# Fitting a nanobody to an acidic strand of a DUF3718 protein

A glutamate sits on a strand of the target, a DUF3718 domain-containing protein from Methylovulum, with a lysine, an arginine and an isoleucine of the starting nanobody gathered around it. Nearby lie more glutamates and a patch of aromatic and nonpolar side chains.

Target sequence: MNTAKTLLSLFALSIATGSSHAAPPALTTASFIKHELSFEQCQQSTKEIMGKMNLEIEDHGNGTIGGFGEQSVAVVNCHRLDDATYVQIAVSSQKQEAAETIMHYLTSYLRSHAGNQGTNPPGSAIKPGYPQ

Starting nanobody: EVQLVESGGGVVQPGGSLRLSCAASGFTFSYKIMYWYRQAAGIERELIASIRVNGGTNYADSVKGRFTISRDNSENTMYLQMNSLRAEDTGLYYCVKPSFRLVNGVFTRRFDHWGQGTLVTVSS

Backbone model:
């Protein structure tokens, strides 16, 4: 009886020595053009929503803003067009739900921004307990 | 013009306590993860504690359970409460702010803003 348990444990260890099955991190992307959002508003609104998500923020001043969590990275590129802003967003995370959630907040905030300065999405007191 | 000013170091006997402070200016403090490092004579700088923007903390095994990092975003100040101090805790304690630099399309974390350090001496 003990010999069978020992063989099963060794057999399980032998199987567990197979190739790693680590999945690549999740990556989500979005892009859009927003006529009611200036280049300056895009940058400021991005920092506002990243702050509400408790991301660490790095602003390069050139339209590129990074947001950093423990397991997630977001980047927003704001590009000035004649009378609009082209917004590109990428979010990568070790957790698919975190990538999707961060992307949702970024796009919802930036797409719904109708040129009313200082108007935040209804979740302005967002303090989700999501992992960083 | 990032400035980090540590204070609260001093001489203490083993088993004693000290509270370090780091006054920060020149950046949006609430946006940044903050770190405490220490350096004993002849040893490389050691990361001892970190505190994230949401208040989440991490500790080196050598200080876990004895040291507590905290922050007050309204005062732009980070703290390190050091209890049950030991001789091996003697060293220069630094407050550190990271940055991310965009190099060749990659955000690279850098530890390029350090305070002057505050000296902690634990002596019998």
């Amino acid at each position: 009886m003990n010999t069978a348990k020992t063989l099963l444990s060794l057999f399980a260890l032998s199987i567990a020595t197979g190739s790693s099955h680590a999945a690549p991190p999740a990556l989500t992307t979005a892009s859009f053009i927003k006529h009611e959002l200036s280049f300056e508003q895009c940058q400021q609104s991005t920092k506002e929503i990243m702050g509400k998500m408790n991301l660490e923020i790095e602003d390069h001043g050139n339209g590129t803003i990074g947001g950093f969590g423990e397991q997630s990275v977001a980047v927003v590129n704001c590009h000035r067009l004649d009378d609009a802003t082209y917004v590109q967003i990428a979010v990568s995370s070790q957790k698919q739900e975190a990538a999707e959630t961060i992307m949702h907040y970024l796009t919802s905030y930036l797409r719904s921004h109708a040129g009313n300065q200082g108007t935040n999405p209804p979740g302005s007191a967002i303090k989700p307990g999501y992992p960083q | 013009e990032v400035q980090l000013v540590e204070s609260g170091g001093g001489v203490v006997q083993p088993g004693g306590s000290l509270r370090l402070s780091c006054a920060a200016s020149g950046f949006t403090f609430s946006y940044k993860i903050m770190y405490w490092y220490r350096q004993a004579a002849g040893i490389e700088r050691e990361l001892i504690a970190s505190i994230r923007v949401n208040g989440g903390t991490n500790y080196a095994d050598s200080v876990k359970g004895r040291f507590t990092i905290s922050r007050d975003n309204s005062e732009n100040t980070m703290y390190l409460q050091m209890n049950s101090l030991r001789a091996e805790d003697t060293g220069l304690y630094y407050c550190v702010k990271p940055s991310f630099r965009l190099v060749n399309g990659v955000f690279t974390r850098r530890f390029d803003h350090w305070g002057q350090g505050t000296l902690v001496t634990v002596s019998s």

Every structure and binding outcome here comes from computation rather than experiment. Each design makes one swap in the best design so far, and residues are numbered sequentially along each chain, not by an antibody scheme.

## CDR3 and CDR2 at either side of the site

F107V shrinks a side chain in the nanobody's third binding loop, CDR3, where Phe107 lies against the target's His60, Gly66, Phe68 and Val75. The model says F107V weakens the interface. No reliable placement emerges for the variant, and valine is probably too short to cover the patch as a ring does.

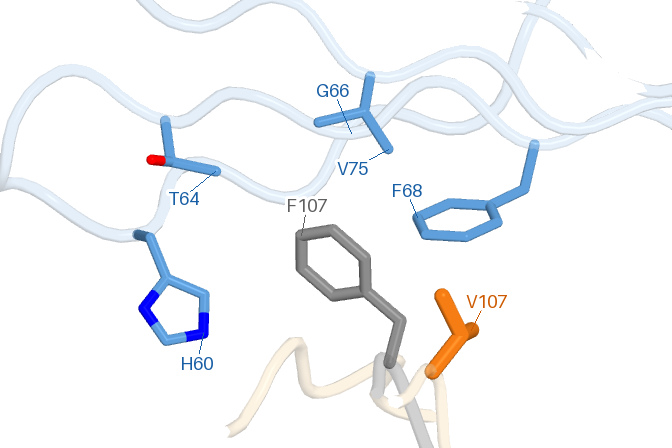
F107V beside target His60, Gly66, Phe68 and Val75, with the old side chain in gray, the new one in orange and target residues in blue. Throughout, dashed lines are the polar contacts of just the one model drawn; the discussion ignores those that don't recur across predictions.

V53H changes a CDR2 valine that rests on the target's Asn54. Of the two, the best design so far and the V53H variant, the better predicted binder is the former, by a wide margin. The new contacts are uncertain, but histidine may be too bulky for this spot.

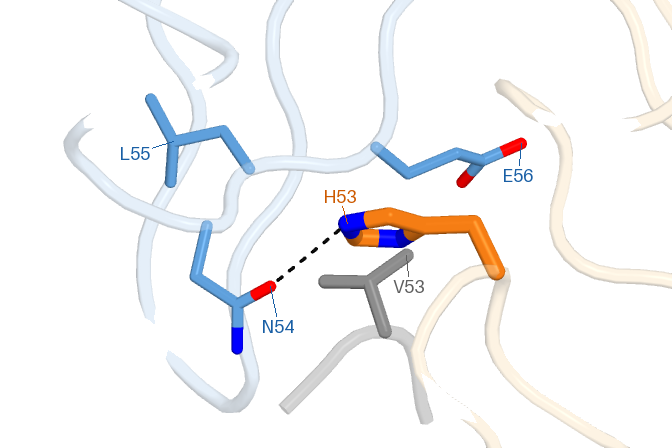
V53H with target Asn54, Leu55 and Glu56.

## CDR1 along the acidic strand

Y31F removes the hydroxyl from the binder's Tyr31, which leans on target Ile57 and shares a backbone-to-backbone hydrogen bond with it. Swapped into the best design so far, Y31F impairs predicted binding. The model cannot dock it with confidence. The hydroxyl seems to matter, though the starting contacts do not show why.

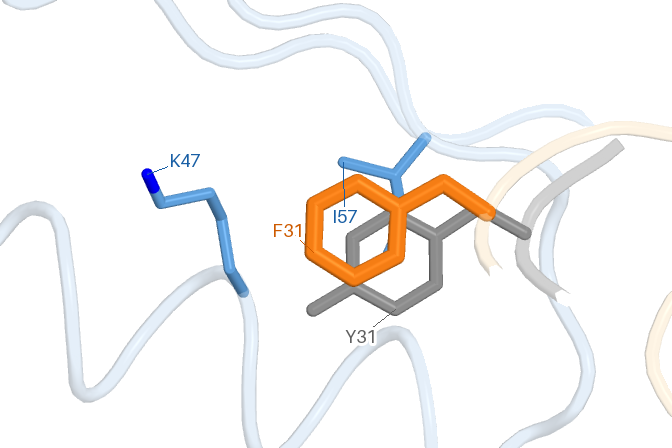
Y31F with target Lys47 and Ile57.

K32R exchanges one positive side chain for another. The binder's Lys32 lies along target Glu56 and forms salt bridges with Glu56 and Glu58. Modelled in complex with the target, the variant seems a much weaker binder. Its pose is unresolved, but arginine's broad, flat tip may fit between the glutamates less well than lysine's compact amine.

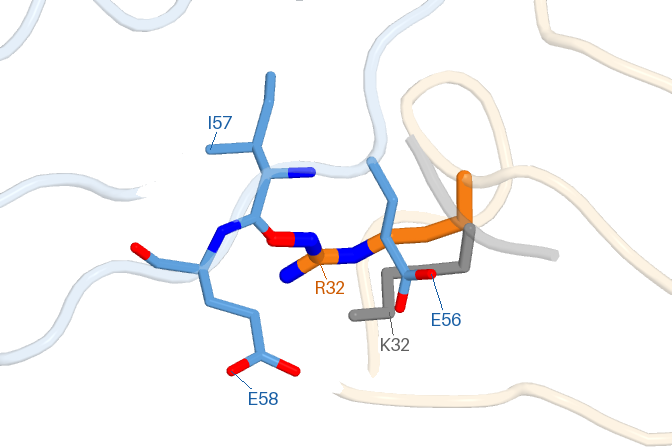
K32R with target Glu56, Ile57 and Glu58.

Y31D replaces the binder's tyrosine on target Ile57 with aspartate. This variant is predicted to lose a great deal of affinity, and it has no dependable pose. It probably pays both for losing the ring and for bringing negative charge toward an acidic strand.

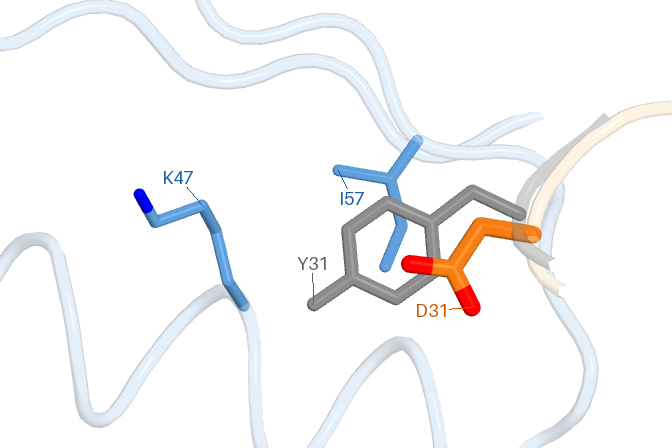
Y31D, laid onto the earlier design's pose, with target Lys47 and Ile57.

## The start of CDR3

S99H enlarges a binder serine that only grazes target Glu58. The model says S99H weakens the interface. There are no trustworthy contacts to explain this, although a ring may crowd a space suited to serine.

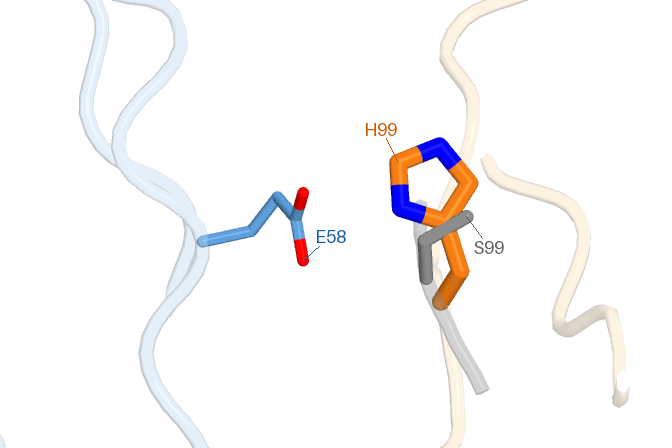
S99H with target Glu58.

F100L alters the binder's Phe100, which sits against target Glu58 and Phe68. Between this variant and the best design so far, the prediction favors the best design so far. Leucine's placement is uncertain. It may give up the ring's flat contact while offering the glutamate nothing polar in return.

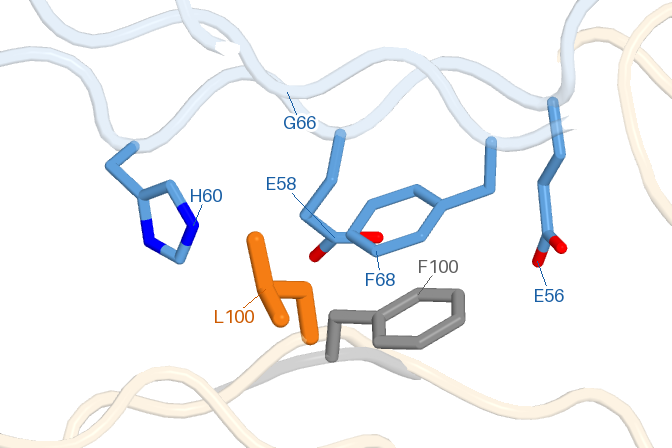
F100L with target Glu56, Glu58 and Phe68.

P98H replaces a binder proline that just brushes target Glu56. Made in the best design so far, the swap leaves predicted binding about the same. Histidine also makes little contact with Glu56, which may explain the tolerance. Elsewhere, binder Tyr31 reaches target Lys47, and the binder's Asn54 gains hydrogen bonds to the target's Asn54, with no clear net benefit. The swap is not kept.

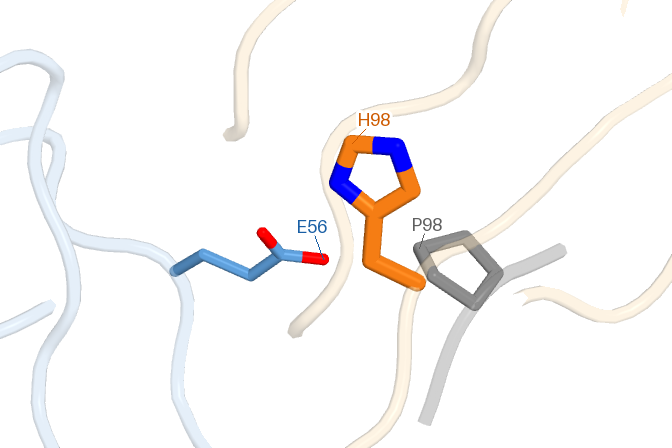
P98H with target Glu56.

## The Glu70 loop and the aromatic patch

R52Y changes CDR2's Arg52, which lies against Glu70 in a target loop and forms a salt bridge with it. In the modelled complex, the variant looks like a far weaker binder. It finds no convincing pose, plausibly because neutral tyrosine cannot replace the charge pairing.

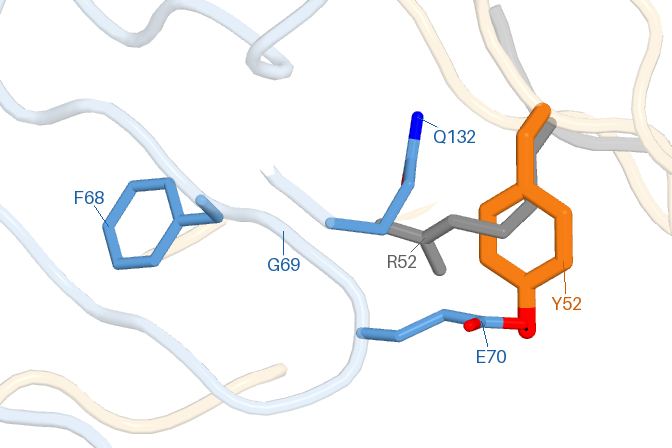
R52Y with target Phe68, Glu70 and Gln132.

F107Y adds a hydroxyl to the binder ring that covers target His60, Gly66, Phe68 and Val75. The variant is predicted to gain a great deal of affinity, and it becomes the best design so far. Tyr107 hydrogen-bonds to His60, still touches His60, Phe68 and Val75, and trades Gly66 for target Val73. Binder Tyr31 also picks up target Lys47. The likely advantage is that tyrosine keeps the broad ring that valine lacks while giving the histidine a polar partner.

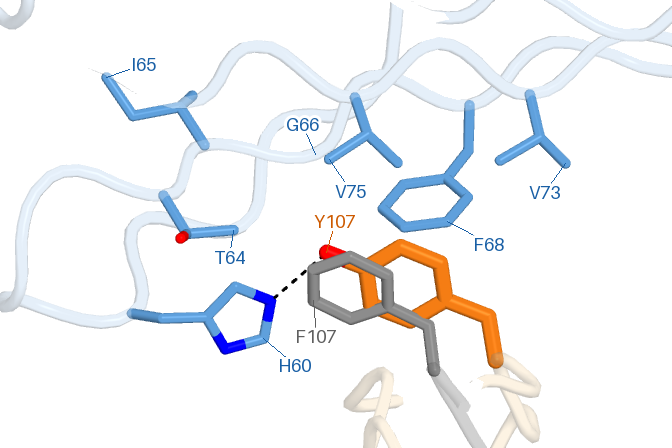
F107Y with target His60, Gly66, Phe68, Val73 and Val75.

## Around the target's Glu56 and Glu58

With Tyr107 in place, F100N puts asparagine into CDR3. Here Phe100 touches target Glu56, Glu58 and Phe68, and its backbone hydrogen-bonds to Glu58. The model says F100N strengthens the interface, so it is carried forward. Asn100 keeps the backbone bond and the contact with Glu58 and Phe68, and adds hydrogen bonds to Glu56 and Glu58. An amide can donate hydrogen bonds to carboxylates, which probably suits this spot better than nonpolar phenylalanine or leucine.

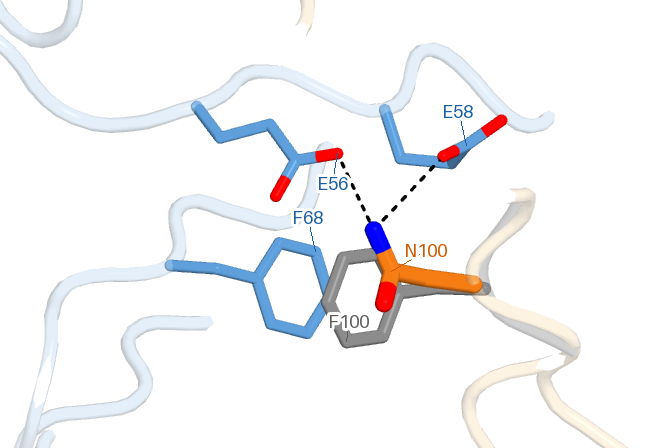
F100N with target Glu56, Glu58 and Phe68.

I33S changes CDR1's Ile33, which presses on target Glu56. Of the variant and the best design so far, the better predicted binder is the variant, and Ser33 joins Asn100 and Tyr107. Serine hydrogen-bonds to Glu56 through both its backbone and its side chain. Burying a carboxylate against hydrocarbon is costly, and a hydroxyl likely makes up for some of the water the glutamate loses.

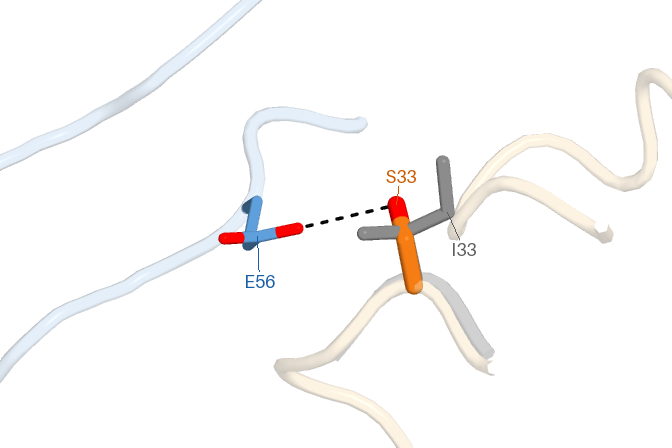
I33S with target Glu56.

R109K shortens CDR3's Arg109, another salt-bridge partner of target Glu56. Introduced into the best design so far, it impairs computed binding and is dropped. Lys109 holds no lasting contact with the target. Binder Asn100 also loses a hydrogen bond to Glu58, although Tyr107 regains a contact with target Val75. Lysine apparently lacks the reach needed here.

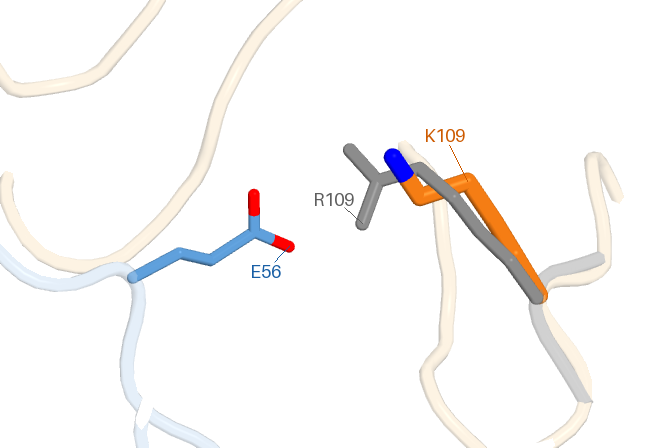
R109K with target Glu56.

## CDR2 and neighboring CDR1

R52K makes the same exchange at the binder arginine paired with target Glu70. Modelled with the target, this variant seems about equal as a binder. Lys52 preserves both the packing and the salt bridge. Together with the tyrosine result, this suggests that charge matters more here than exact shape. The best design so far retains arginine.

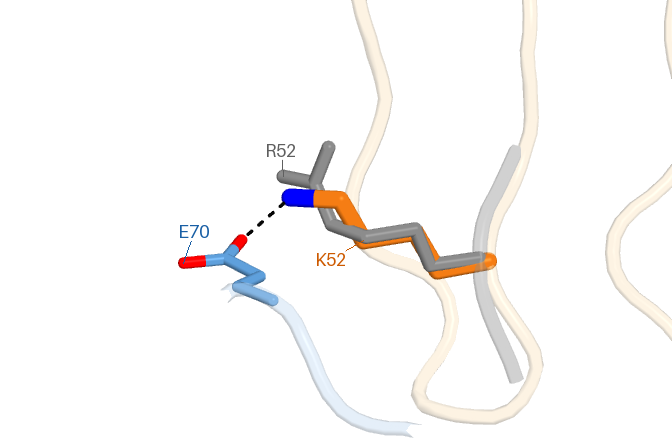
R52K with target Glu70.

K32R now enters a binder carrying Ser33, Asn100 and Tyr107, where Lys32 still bridges target Glu56 and Glu58. The variant is predicted to lose affinity, so lysine stays. Arg32 pairs with Glu58 but gives up both the packing and the salt bridge at Glu56, supporting the idea that lysine's shape lets it serve both glutamates.

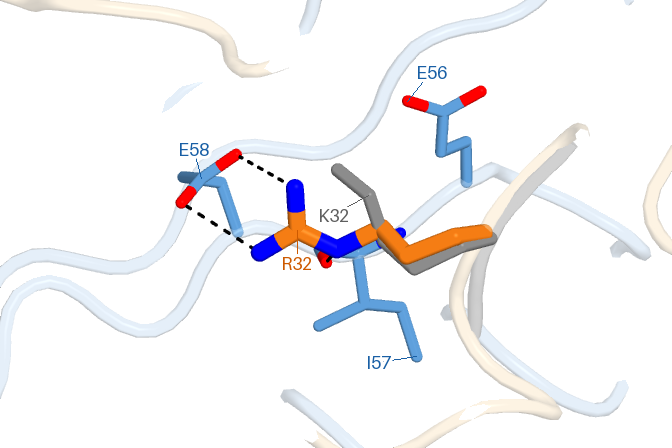
K32R in the later design, with target Glu56, Ile57 and Glu58.

V53L adds a carbon to the binder's Val53, which now nestles against target Asn54, Leu55 and Glu56. The model says V53L greatly weakens the interface, and valine stays. Leu53 touches target Leu55, Glu56 and Ile57 and makes a backbone hydrogen bond to target Asn54, but the nanobody shifts.

In the new pose, binder Lys32 bonds to the backbone of target Ile57, and binder Arg52 and Asn54 gain contacts with the target's Asn54. Lost are the Lys32 salt bridge to Glu56, the Arg52 packing against Glu70 and the Asn100 backbone bond to Glu58. The extra bulk seems to push the binder away from its glutamate partners.

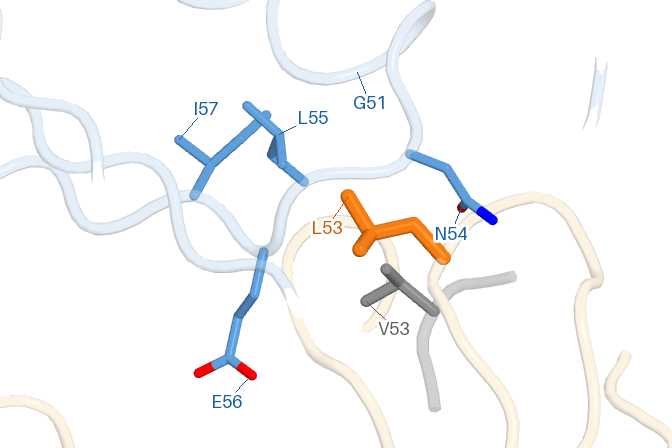
V53L with target Asn54, Leu55, Glu56 and Ile57.

## The whole interface

The best design overall carries I33S, F100N and F107Y. It is predicted to bind far better than the start, and its interface is modelled with confidence.

Final nanobody: EVQLVESGGGVVQPGGSLRLSCAASGFTFSYKSMYWYRQAAGIERELIASIRVNGGTNYADSVKGRFTISRDNSENTMYLQMNSLRAEDTGLYYCVKPSNRLVNGVYTRRFDHWGQGTLVTVSS

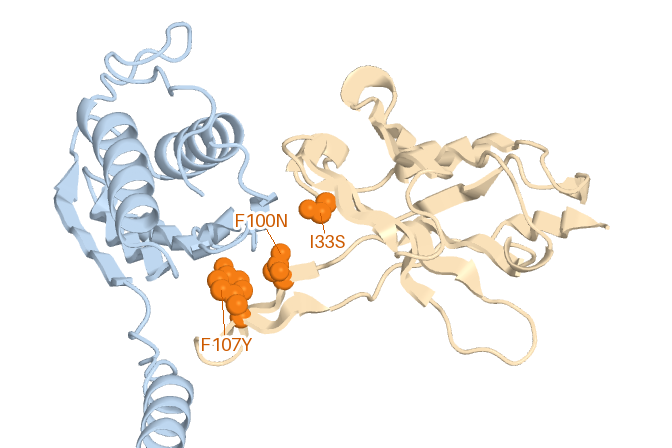
The final complex, with the target in pale blue, the binder in pale orange and the side chains of Ser33, Asn100 and Tyr107 as orange spheres.

The predictions favor a binder that surrounds the target's Glu56 and Glu58 with positive charges and hydrogen-bond donors: lysine at 32, arginine at 109, serine at 33 and asparagine at 100. Opposite target Glu70, either arginine or lysine serves at 52. Tyrosine is favored at 107, where it covers the Phe68 patch and bonds to His60, and at 31, against target Lys47 and Ile57. Position 53 does best with compact valine.

The same predictions advise against larger side chains at binder positions 53 and 99, valine at 107, leucine at 100, and phenylalanine or especially aspartate at 31. They also disfavor giving up the charge at 52, or treating lysine and arginine as interchangeable at 32 and 109.